# Designing an antibody Fv against nitrogen regulatory protein P-II

The target is P-II, a bacterial signalling protein that regulates nitrogen metabolism. The site spans an acidic helix, a second helix and the nearby C-terminal tail.

Target sequence: MKLLVFVLNKEEFLEDVLEAYVEAGVAGATLLDSEGMGRFLAYEVPLFAGFKEFMKGNKPYNKTIISVIKNDDIISRVKTLVDKVVGGLENPGTGIMFTIPVDWATGLVPEDEEV

Starting Fv: VH: EVQLQESGPGLVKPSETLSLTCTVSGFSLEVNSISWVRQPPGKGLEWLGVMIFRDTTLYNSVFKSRLTISKDNSKNQVSLKLSSVTAADTAVYYCARKDLEVGGLAYWGQGTLVTVSS VL: DIVLTQSPDSLAVSLGERATINCRASESYDSYGSHRLHWFQQKPGQPPKLLIYRKSNRASGIPDRFSGSGSRTDFTLTISSLQAEDVAVYYCHQYHLFLSTFGGGTKVEIK

All structures and binding effects here come from computation, not measurement. H: and L: mark the binder's heavy and light chains, numbered sequentially along each; unprefixed residues belong to the target.

## Binder loops along the helices

The first mutant is H:N32Y, in CDR-H1, and its predicted hold on the target is neither tighter nor looser. H:Asn32 has no stable contact, while the longer tyrosine hydrogen-bonds to Lys84. An exposed bond may gain little over bonding to water, and the starting design stays.

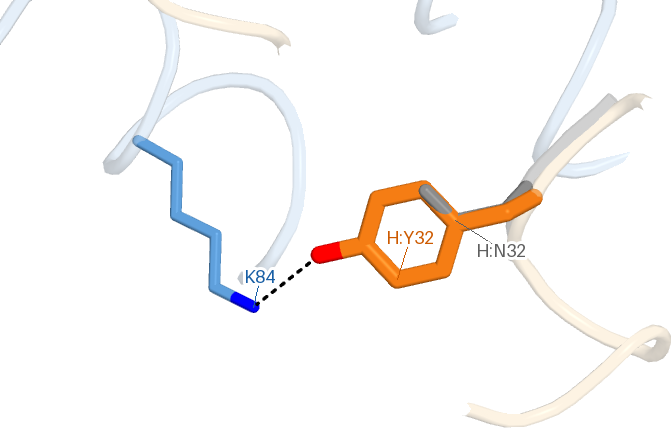
H:N32Y beside Lys84, with the old side chain gray, the new one orange and target residues blue. Each close-up shows one of several predicted models, with close polar atoms joined by dashes; the text counts only contacts that most of the models share.

With H:I52L, L:R36H and L:L97R together, predicted affinity decreases relative to the start. H:Leu52 still meets Glu23, but L:Arg97 loses the leucine's packing against Glu15. In CDR-L1, L:Arg36 forms salt bridges with Glu15, Asp16 and Glu19, whereas histidine reaches only Asp16. Lost charge pairing is a plausible cause, though the pose also shifts and no substitution is isolated.

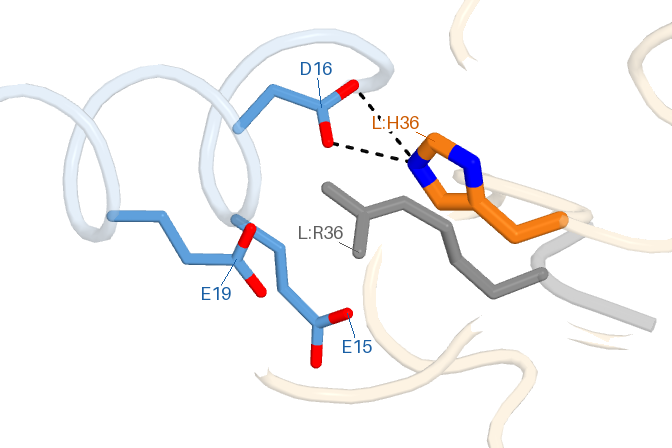
L:R36H with Glu15, Asp16 and Glu19.

L:Y32F, in CDR-L1, should come out level with the start. Either ring rests against Leu14, and the phenylalanine's backbone adds a hydrogen bond to that of Glu12. The hydroxyl looks dispensable, but the substitution is not kept.

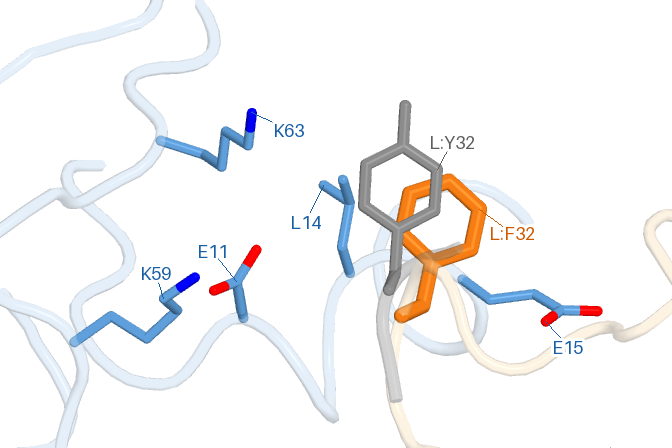
L:Y32F with Glu11, Leu14, Glu15, Lys59 and Lys63.

For L:L97I, in CDR-L3, the computed call is neutral. Isoleucine keeps the packing against Glu15 and the backbone hydrogen bond to Glu19, adding another to Glu15. Rearranging a similarly sized aliphatic side chain apparently changes little, so leucine stays.

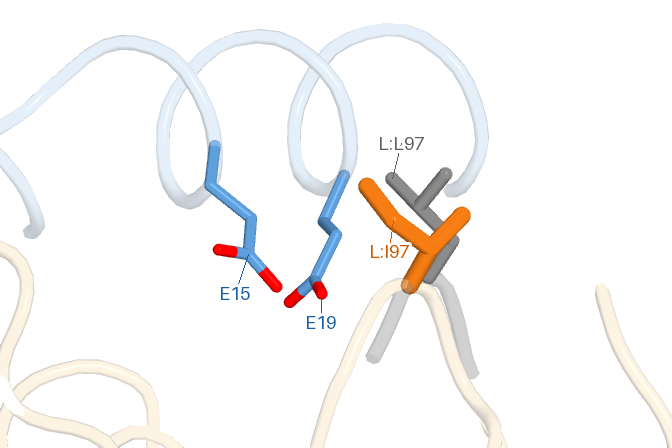
L:L97I with Glu15 and Glu19.

L:L97F has improved predicted affinity and becomes the best design so far. The ring retains Glu15 and extends the packing to Leu18 and Glu19, with the backbone bond intact. It probably buries nonpolar surface that leucine and isoleucine cover poorly. Elsewhere, H:Arg54 gains a salt bridge with Asp112.

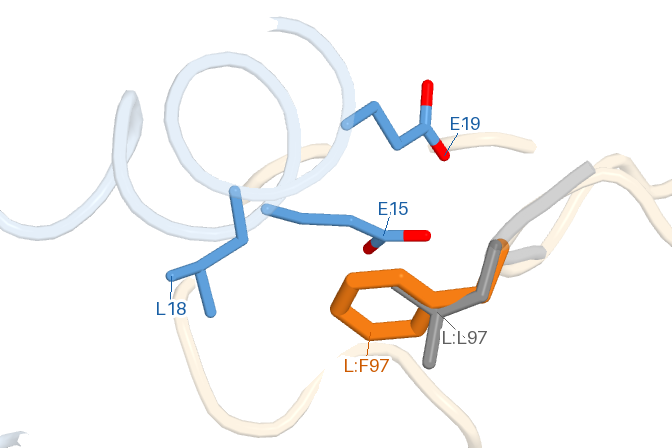
L:L97F with Glu15, Leu18 and Glu19.

## CDR-H2, CDR-L3 and their surroundings

Next is H:F53T, in CDR-H2, and the modelled hold is tighter, so it is carried forward. Phenylalanine lies against Glu23, Ala24 and Gly25, while threonine only grazes Val22, Glu23 and Asp112. H:Arg54 also loses its Asp112 salt bridge, and H:Asp55 approaches that same acid. These contacts do not explain the gain; perhaps a smaller residue lets the loop settle more comfortably.

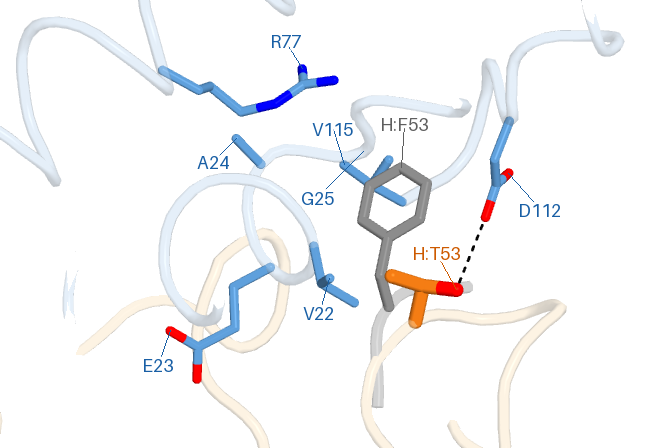
H:F53T with Val22, Glu23, Ala24, Gly25, Arg77, Asp112 and Val115.

After L:Y95L, predicted affinity falls below that of the best design so far. The tyrosine only brushes Glu15 and Glu19, and leucine makes no lasting contact. So little is lost directly that the ring may matter more for supporting CDR-L3. It stays.

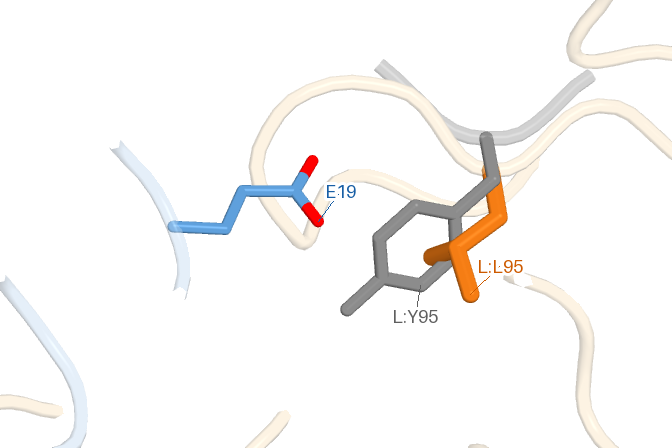
L:Y95L near Glu19.

H:E30D, H:R54N and H:D55V together should finish level with the best design so far. H:Asp30 loses the glutamate's faint contacts with Glu23 and Val115. H:Asn54 trades a salt bridge with Glu114 for a hydrogen bond and adds a backbone bond to Val115, while H:Val55 removes the like-charge pairing with Asp112. Gains and losses may cancel, and none of the three is kept.

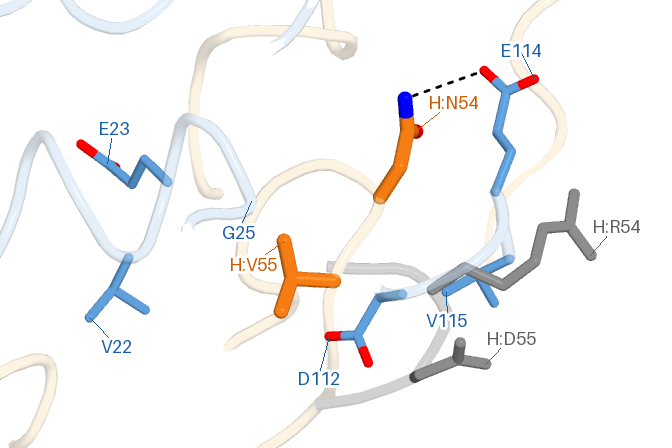
H:R54N and H:D55V with Val22, Glu23, Gly25, Asp112, Glu114 and Val115.

## The light chain at the acidic helix

For L:F98P, in CDR-L3, the computed call is strongly unfavorable. L:Phe98 lies across Glu19, Val22 and Glu23, whereas the proline mutant cannot be placed reliably on the target. Losing that broad nonpolar face is a likely cause, and proline may also distort the loop.

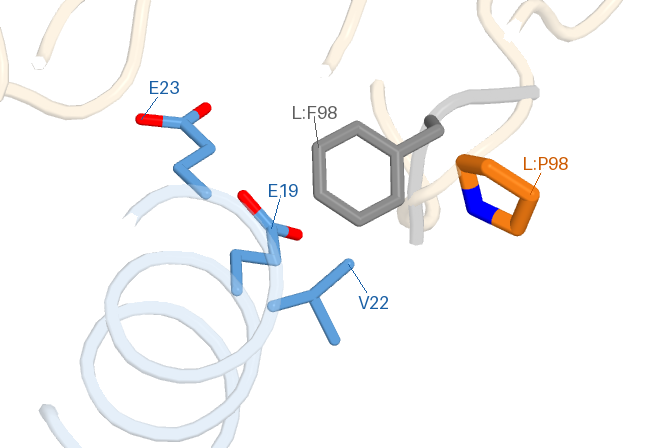
L:F98P with Glu19, Val22 and Glu23.

L:R36D leaves predicted affinity severely compromised. The salt bridges from this position to Glu15, Asp16 and Glu19 disappear, and a negative charge now sits beside Asp16. H:Lys98 also exchanges Glu23 for Asp16. Attraction presumably turns into repulsion, which fits the earlier decline in the mutant containing L:R36H. Arginine stays.

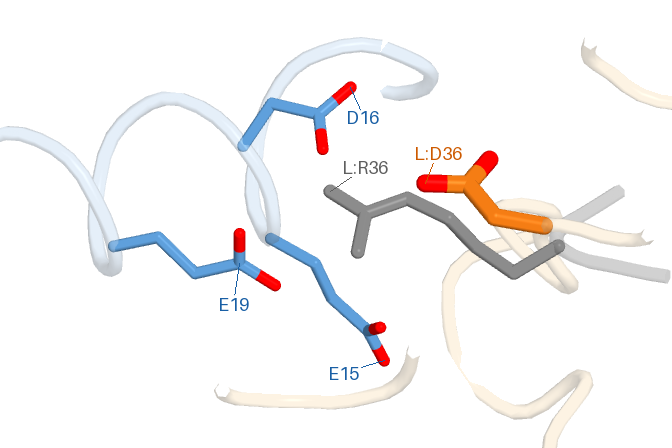
L:R36D with Glu15, Asp16 and Glu19.

With L:F98K, the modelled hold is far looser, and it too is dropped. Lysine might seem a natural partner for Glu19 and Glu23, yet no trustworthy binding arrangement emerges. Taken with the proline result, this suggests that the ring's coverage of Val22 and the glutamates' carbon chains matters more here than matching charge.

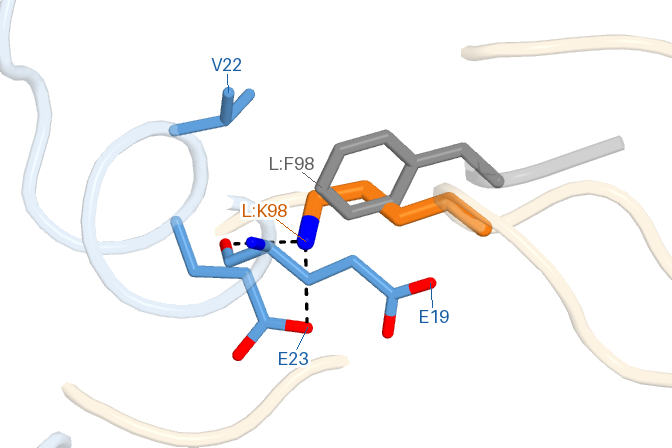
L:F98K with Glu19, Val22 and Glu23.

## CDR-H3 and neighboring loops

With H:T56L, H:L100H and L:S34R combined, predicted affinity increases, giving a new best design so far. H:Leu56 just reaches Val22, where threonine had no stable contact. In CDR-H3, H:His100 keeps the leucine's contacts with Lys84 and Val85, adds Leu81 and hydrogen-bonds to Glu23, linking both helices. L:Arg34 replaces the serine's hydrogen bond to Glu15 with an Asp16 salt bridge and packing against Glu12, Phe13 and Asp16, although L:Arg36 lets go of Glu19. The histidine and arginine both look well matched, but credit belongs to the set.

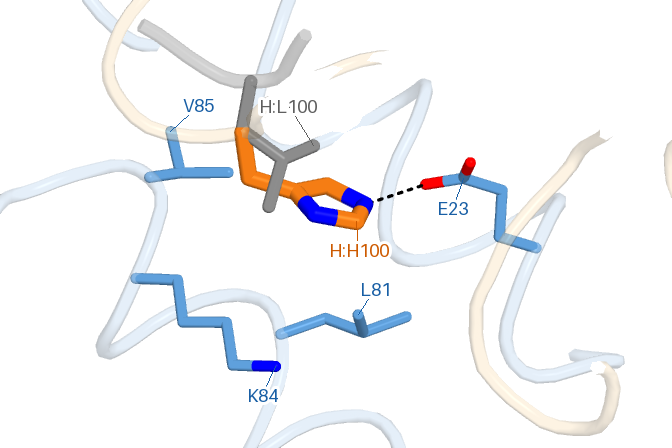
H:L100H with Glu23, Leu81, Lys84 and Val85.

H:K98H, in CDR-H3, should land far behind the best design so far. Lysine forms salt bridges with Glu19 and Glu23; histidine, shorter and mostly uncharged, hardly reaches either. New light-chain salt bridges to Glu19 and Asp16 apparently cannot compensate, so lysine stays.

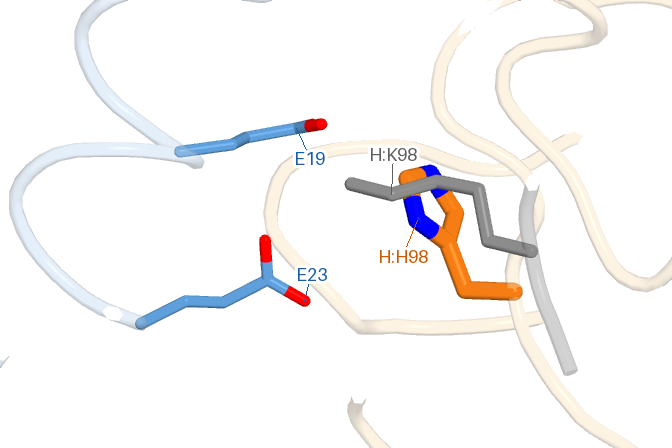
H:K98H with Glu19 and Glu23.

For L:F97H, back in CDR-L3, the computed call is unfavorable. The backbone bond to Glu19 survives, but the packing against Glu15, Leu18 and Glu19 is lost. A smaller, polar ring seems a poor cover for this patch, so phenylalanine stays.

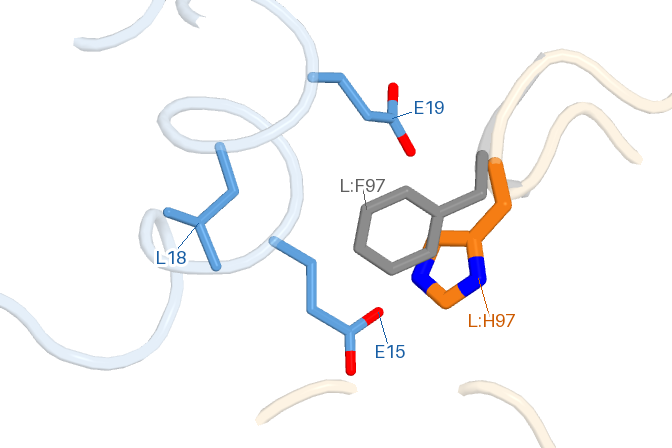
L:F97H with Glu15, Leu18 and Glu19.

## What this target wants

The overall best design carries H:F53T, H:T56L, H:L100H, L:S34R and L:L97F. It is predicted to bind far better than the start, with a confidently modelled interface.

Final Fv: VH: EVQLQESGPGLVKPSETLSLTCTVSGFSLEVNSISWVRQPPGKGLEWLGVMITRDLTLYNSVFKSRLTISKDNSKNQVSLKLSSVTAADTAVYYCARKDHEVGGLAYWGQGTLVTVSS VL: DIVLTQSPDSLAVSLGERATINCRASESYDSYGRHRLHWFQQKPGQPPKLLIYRKSNRASGIPDRFSGSGSRTDFTLTISSLQAEDVAVYYCHQYHFFLSTFGGGTKVEIK

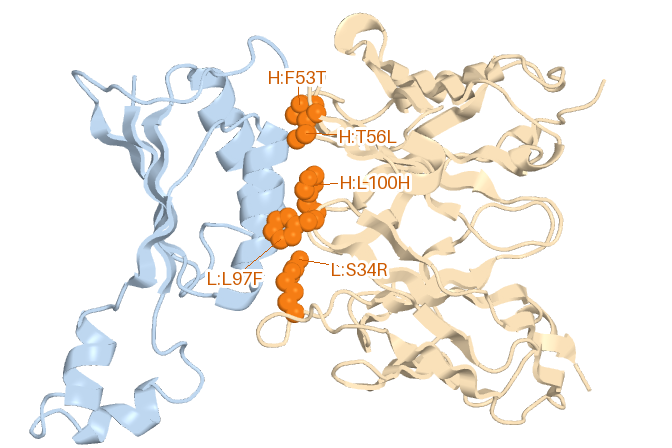
The whole final complex, with the target pale blue, the binder pale orange and side chains that differ from the start as orange spheres.

The predictions favor long, positive side chains facing the acidic helix: H:Lys98 at Glu19 and Glu23, and L:Arg36 at Glu15 and Asp16. Alongside them, they favor large nonpolar rings, with L:Phe97 reaching Leu18 and L:Phe98 covering Val22. They also prefer tyrosine to leucine at L:95 and threonine to phenylalanine at H:53, for reasons the contacts leave unclear. H:His100 between the helices and L:Arg34 at Asp16 are supported only as a package with H:Leu56.

The predictions argue against removing the charge at H:98, reversing it at L:36, or replacing the rings at L:97 and L:98 with polar or charged residues, or with proline at L:98. Extra hydrogen bonds from H:32 or L:32 bring no clear modelled benefit. Acidic as this site is, positive charge appears to help only where it leaves the nonpolar packing intact.